Student: The target is holo-[acyl-carrier-protein] synthase: MTRQVRGIGVDVVDLARFAETLERTPGIRERLFTGDERDLPLESLAGRFAAKEALVKALRGSHGLSWTDVEVVVDDRGAPSFRLFGPARDRCDQLGVTALHLSISHDTTVATAFVVAEEG

The starting nanobody is: QWQLVESGGGLVQAGGSLRLSCTASGFTVGLAYMGWYRQTAGNEREWVAFIKLFDTGDYADSVKGRFTISRDNAKNTVYLQMNSLKPEDTAVYYCAATEGAAIEFAEDMVYWGQGTPVTVSS

Structure prediction before any mutation:
Amino acid sequence: MTRQVRGIGVDVVDLARFAETLERTPGIRERLFTGDERDLPLESLAGRFAAKEALVKALRGSHGLSWTDVEVVVDDRGAPSFRLFGPARDRCDQLGVTALHLSISHDTTVATAFVVAEEG
Amino acid sequence: QWQLVESGGGLVQAGGSLRLSCTASGFTVGLAYMGWYRQTAGNEREWVAFIKLFDTGDYADSVKGRFTISRDNAKNTVYLQMNSLKPEDTAVYYCAATEGAAIEFAEDMVYWGQGTPVTVSS
């Protein structure tokens, strides 16, 4: 079987609405983000949530994933990627996903993320 | 320990309106992804509406502009306002929720209500 695109996902998060929801909804930060992510600046959190939503779209469903089973990490050049913990790793393996690609961008009003999932 | 209880279904003539309610116990609707799905005999459940954590409602094309999803956190309840009903809207309507990651797919939902029947007569 040749390598091919299994799915793609794009998500856009409005920064003002994201900020308001984080402020008014106790517990939501812990629901959405791992311990290593929770204290990041607002724009970084918005981009990471956009990435997690885009991932679910690329997989065409959550397949039992929790938001904290997925962590966005950055390398020394600032390039983002996913770190998958046990259940999320297992689920991607079951789906035949062999690679995940991630790009995050933001501007003053929005954060956006694009994910490609490969199989084969 | 978790429950979703739907209400508000019934018989209505085409062009009419109904409001479905889904009351949760055992979790907080404001921290959950919530959706409405419907099913006719012999068919798979069809996604109708979905409300995200940031108050964004998404709708199936067949109901867009006619149905509105909303929530009342004080009552721990999600609503589906259904206007301009058509006979093809006849189905059993299910409320569903997850505290995990989700999009509109029924397979993402963990908690399901018992269903409330809606019949739209011509």

Tutor: Every structure and change in binding here is a prediction, not a measurement.

Student: Up, down, or flat: how does the nanobody variant with A101→E and D108→Y affect predicted binding?

Tutor: Down. Binder A101 rests against target W67, and binder D108 hydrogen-bonds to target S62. The variant has no reliable placement, so a clash of charge or bulk with that loop is only an inference.

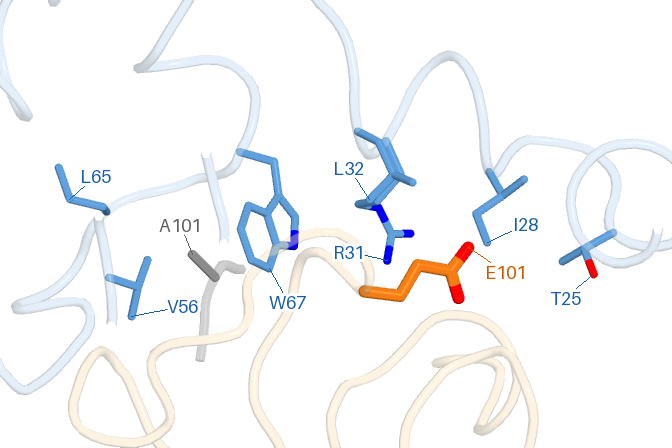
A101→E is overlaid on the parent's pose near target V56, L65 and W67, with the old side chain gray, the new orange and target residues blue. Here and below, any dashes link polar atoms that lie close in one sampled model; the text goes by what most predictions agree on, which may be fewer bonds.

Student: What happens to binding with L31→D and E99→W?

Tutor: It is predicted to go down. Binder L31 touches target T25 and I28, while binder E99 forms a salt bridge with target R31. The mutations remove both the hydrophobic leucine and that charge pair, and no clear binding mode emerges.

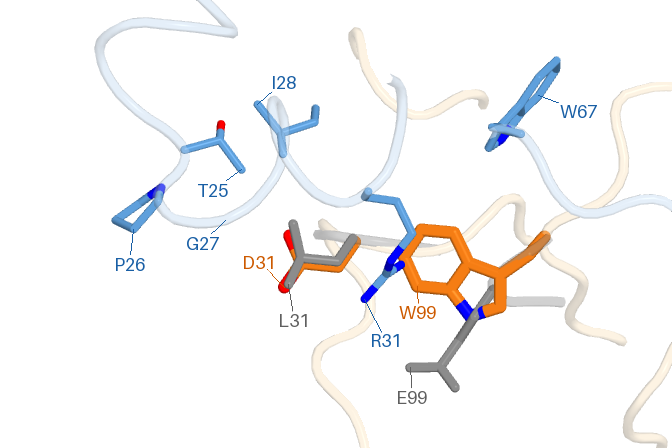
L31→D and E99→W are overlaid on the parent's pose near target T25, I28 and R31.

Student: Does E99→G alone improve binding?

Tutor: No, it makes predicted binding worse. Glycine cannot form the salt bridge to target R31 and may also loosen the CDR3 loop, though the variant's placement is uncertain.

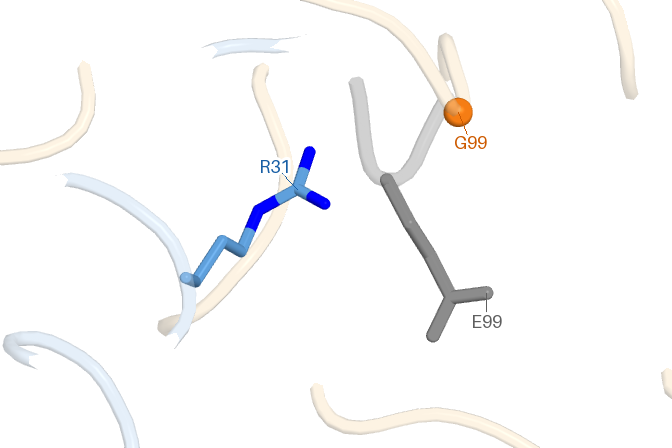
E99→G is shown beside target R31.

Student: Should L31→D with Y33→H be considered a gain-of-binding variant?

Tutor: No, it is expected to lose binding, with no dependable structure. Binder Y33 hydrogen-bonds to target E53 and lies against target W67. Histidine may fall short, or aspartate may suit the target's nonpolar I28 poorly.

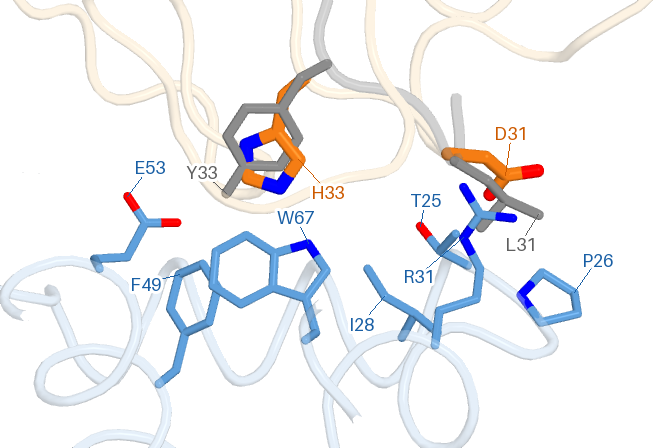
L31→D and Y33→H appear with target I28, E53 and W67.

Student: What happens if we go with F105→R and D108→P?

Tutor: Predicted binding gets weaker, and the complex is poorly defined. Binder F105 lies along target R60 and G61, where arginine could meet repulsion. Proline also lacks the carboxylate that binder D108 offers target S62.

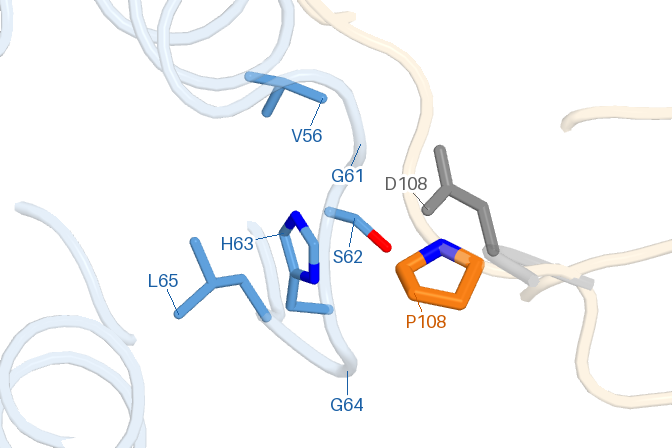
D108→P is overlaid on the parent's pose near target G61, S62 and H63.

Student: Does L31→K with D108→H improve binding, or is it a liability?

Tutor: It's a predicted liability, with no convincing fit. Lysine brings charge toward target I28, and histidine may not reproduce aspartate's hydrogen bonds to target S62. Either could be responsible.

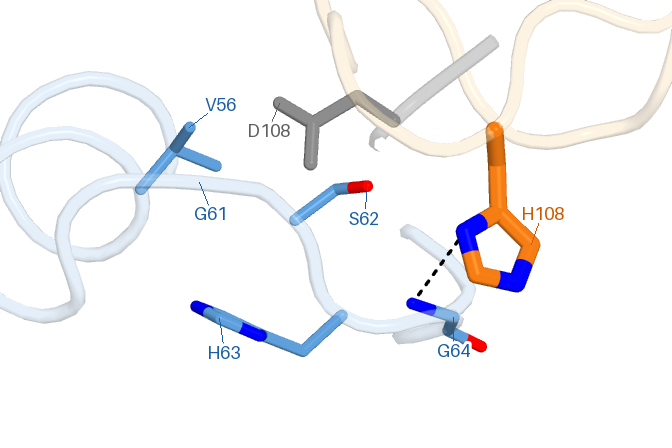
D108→H appears beside target G61, S62 and H63.

Student: Up, down, or flat: how does A101→M affect predicted binding?

Tutor: Up, by a lot. Alanine's packing is limited to target W67, whereas methionine also reaches target K52, V56, L65 and S66, keeping the backbone hydrogen bond to S62. The long nonpolar side chain probably fills space that alanine leaves empty. This variant becomes the parent sequence.

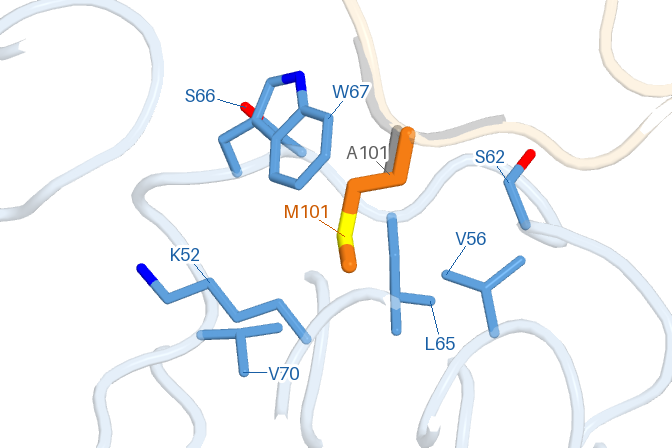
A101→M is shown among target K52, V56, L65, S66 and W67.

Student: What happens to binding with L31→T and Y33→L?

Tutor: It is predicted to fall sharply, leaving no trustworthy placement. Threonine offers less nonpolar surface to target I28, and leucine cannot replace tyrosine's hydrogen bond to target E53.

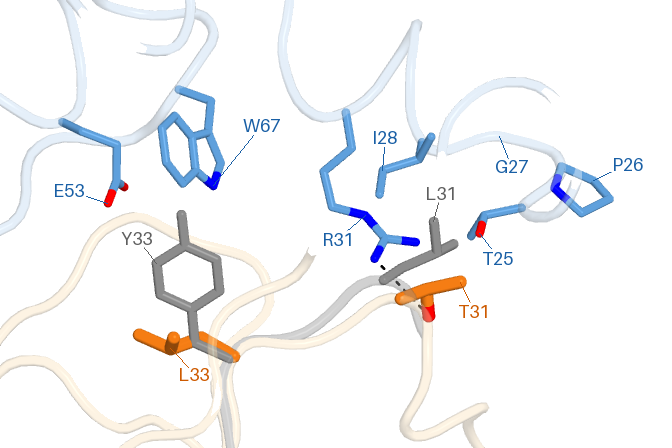
L31→T and Y33→L appear with target I28, R31, E53 and W67.

Student: Does D55→Y with M101→S improve binding?

Tutor: No, it makes predicted binding far worse, with no settled fit. Binder D55 has no lasting contact in the parent sequence, so I suspect small, polar serine fails to fill methionine's pocket, though the mutations aren't separated.

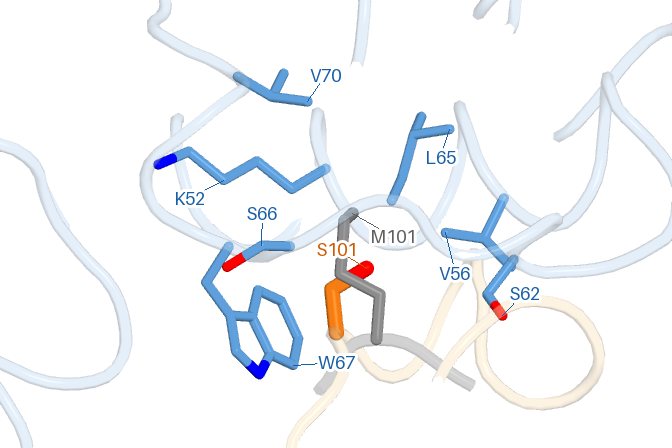
M101→S is overlaid on the parent's pose near target V56, L65 and W67.

Student: Should L53→F with T56→R be considered a gain-of-binding variant?

Tutor: Yes, it gains predicted binding. Phenylalanine keeps leucine's contacts with target I28 and L32 and adds the aromatic F49 and W67, while binder F54 gives up I28 and L32. Threonine only grazes target R17, and arginine puts a like charge near it, so the ring is the likelier, unproven, contributor. Both mutations join the parent sequence.

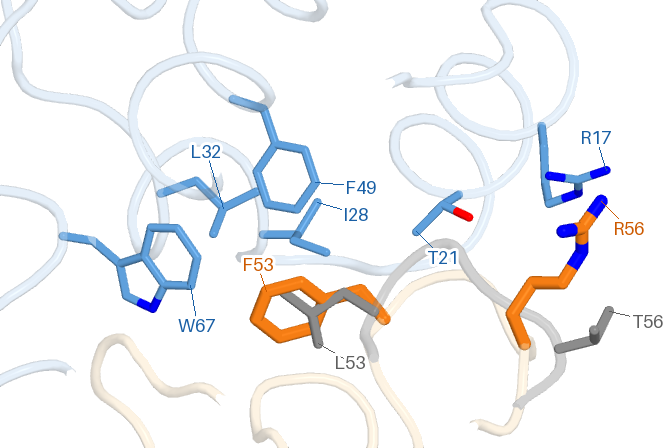
L53→F and T56→R appear with target R17, I28, L32, F49 and W67.

Student: What happens if we go with Y33→F and D108→P?

Tutor: Computed binding gets much weaker. Neither new residue holds a contact, and the hydrogen bonds these positions make to target E53 and S62 disappear. That suggests the tyrosine hydroxyl, the aspartate carboxylate or both help anchor the binder.

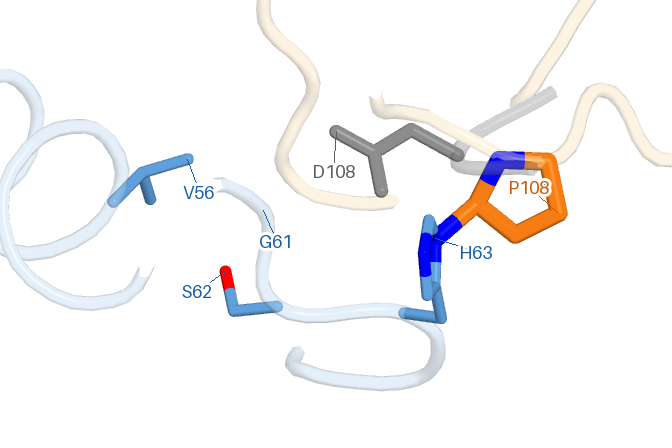
D108→P is shown near target V56, G61, S62 and H63.

Student: Does F54→M with G100→F improve binding, or is it a liability?

Tutor: Neither; it's predicted to be about neutral. Methionine keeps the contacts with target R17, F18, T21 and F49 and adds V13. Binder F100 trades glycine's backbone hydrogen bond to target W67 for contact with target G64, L65 and S66, and binder E99 loses its salt bridge. Gains and losses may cancel, and the parent sequence stays.

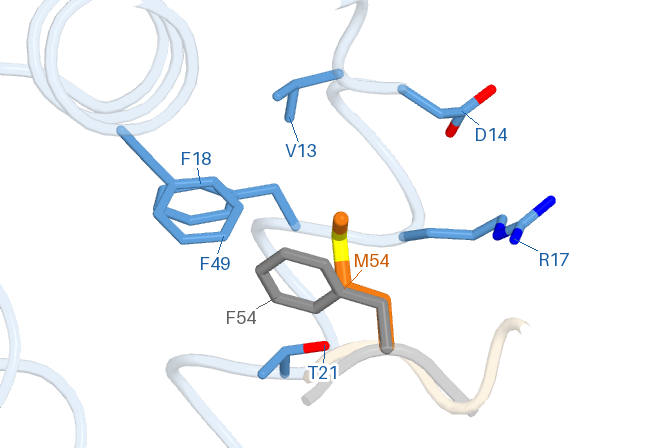
F54→M is shown among target V13, R17, F18, T21 and F49.

Student: Up, down, or flat: how does E99→S with M101→L affect predicted binding?

Tutor: Down, steeply. Serine keeps the backbone hydrogen bond to target W67 but loses the salt bridge to target R31. Leucine touches the same residues as methionine, so the contacts don't reveal whether its branched shape adds to the cost.

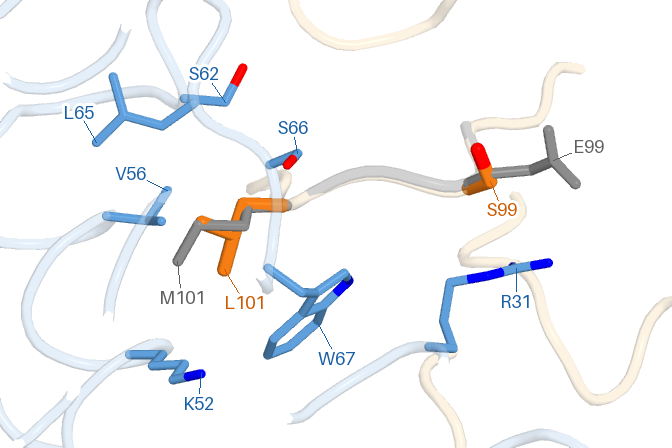
E99→S and M101→L appear with target R31, V56, L65 and W67.

Student: What happens to binding with A32→D and F105→L?

Tutor: It is expected to go down. Unlike alanine, binder D32 engages target R31 in a salt bridge, but binder E99 loses its own, so the acids may compete. Leucine only brushes target R60 and G61, whereas phenylalanine rests against R60.

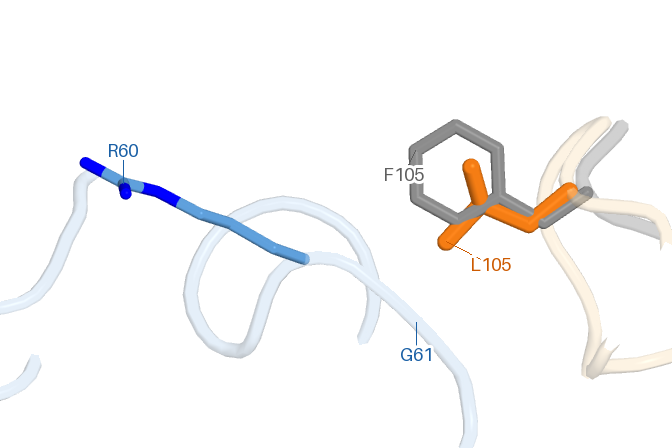
F105→L is shown beside target R60 and G61.

Student: Does F54→I with I103→L improve binding?

Tutor: Yes, in the prediction. Binder L103 keeps target V56, R60 and G61 and adds K57, while binder F105 regains target G61. Binder I54 retains only target R17 and F49. A closer CDR3 fit may explain the gain, but neither mutation is isolated. Both enter the parent sequence.

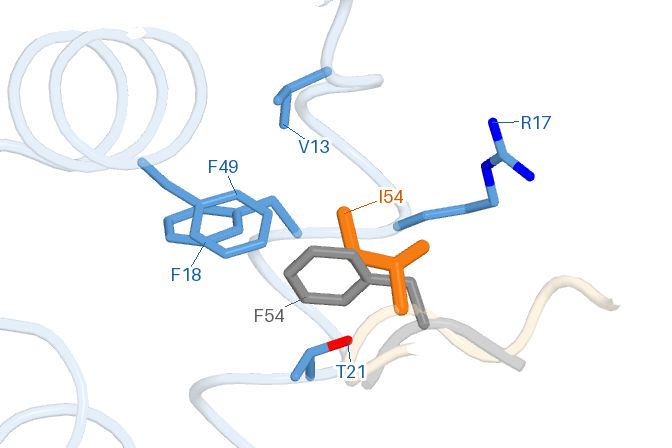
F54→I is shown among target R17, F18, T21 and F49.

Student: Should F53→M with R56→Y be considered a gain-of-binding variant?

Tutor: No, it loses predicted binding. Methionine keeps target I28, L32 and W67 and adds R31, but misses F49. Tyrosine removes the like charge near target R17 without making a stable contact. Losing the ring at binder position 53 may outweigh any relief from repulsion.

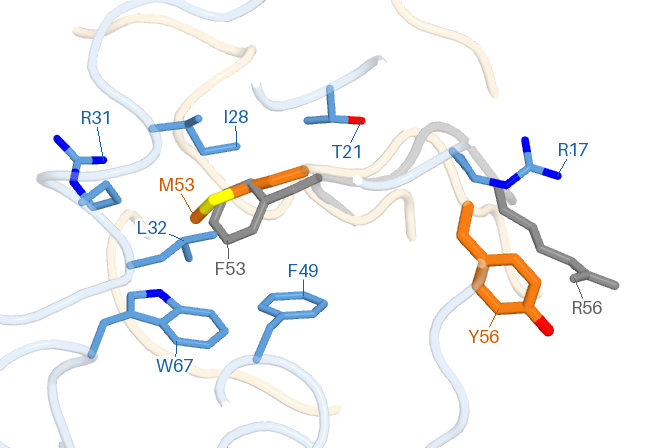
F53→M and R56→Y appear with target R17, L32, F49 and W67.

Student: What happens if we go with L31→W and E99→R?

Tutor: Modelled binding gets far weaker. Arginine turns the salt bridge with target R31 into a meeting of positive charges. Tryptophan gains a hydrogen bond to the backbone of target P26, but loses leucine's contacts with target G27 and I28 and its backbone bond to R31. Both mutations plausibly hurt.

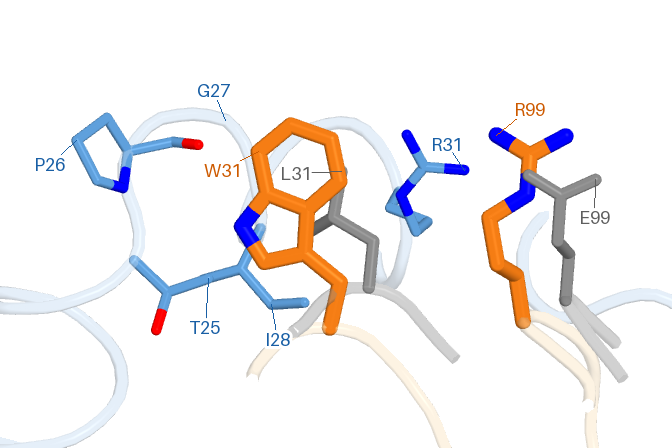
L31→W and E99→R appear with target P26, G27, I28 and R31.

Student: Does F53→A with G100→A improve binding, or is it a liability?

Tutor: It's a large predicted liability. Binder A53 merely skims target T21 and I28, probably leaving the ring's hydrophobic pocket unfilled. Binder positions 99 and 100 also lose their backbone hydrogen bonds to target W67, perhaps because the added methyl shifts the loop.

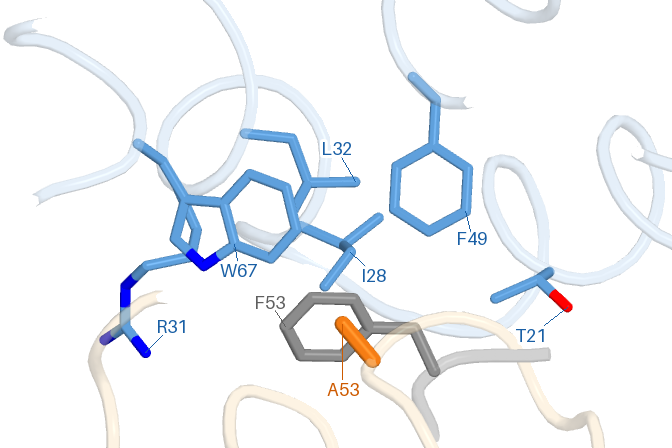
F53→A is shown among target I28, L32, F49 and W67.

Student: Which variant ranks highest overall?

Tutor: The one carrying L53→F, F54→I, T56→R, A101→M and I103→L, which is predicted to bind far better than the start, with a confidently modelled interface: QWQLVESGGGLVQAGGSLRLSCTASGFTVGLAYMGWYRQTAGNEREWVAFIKFIDRGDYADSVKGRFTISRDNAKNTVYLQMNSLKPEDTAVYYCAATEGMALEFAEDMVYWGQGTPVTVSS

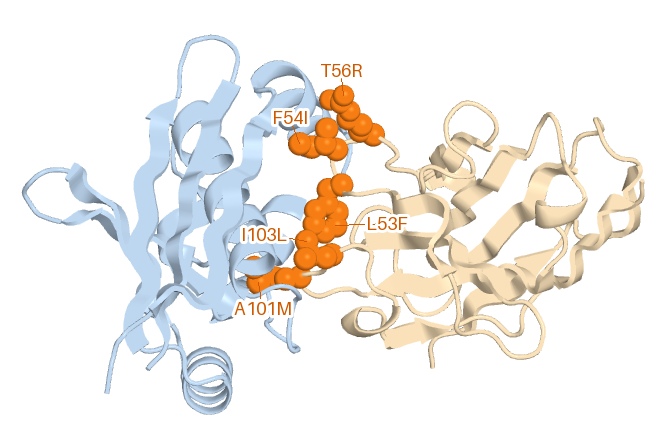
The whole final complex shows the target in pale blue and the binder in pale orange, with side chains that differ from the start as orange spheres.

Student: So what does this target want from a binder?

Tutor: The predictions favor nonpolar side chains fitted around target W67. The clearest case is methionine at binder position 101, reaching target K52, V56 and L65. Paired mutations also support an aromatic ring at binder 53 against target F49, and leucine at binder 103 along target V56 and K57. Binder 54 accepts several hydrophobic residues, while binder L31 and F105 seem worth keeping.

They also favor keeping the polar pairs: binder E99 with target R31, binder Y33 with target E53, and binder D108 with target S62. Avoid small residues at binder 53 or 101, charge at binder 31, a positive charge facing target R31, and removal of the hydrogen-bonding groups at binder 33 and 108, remembering that most of these cautions rest on paired mutations.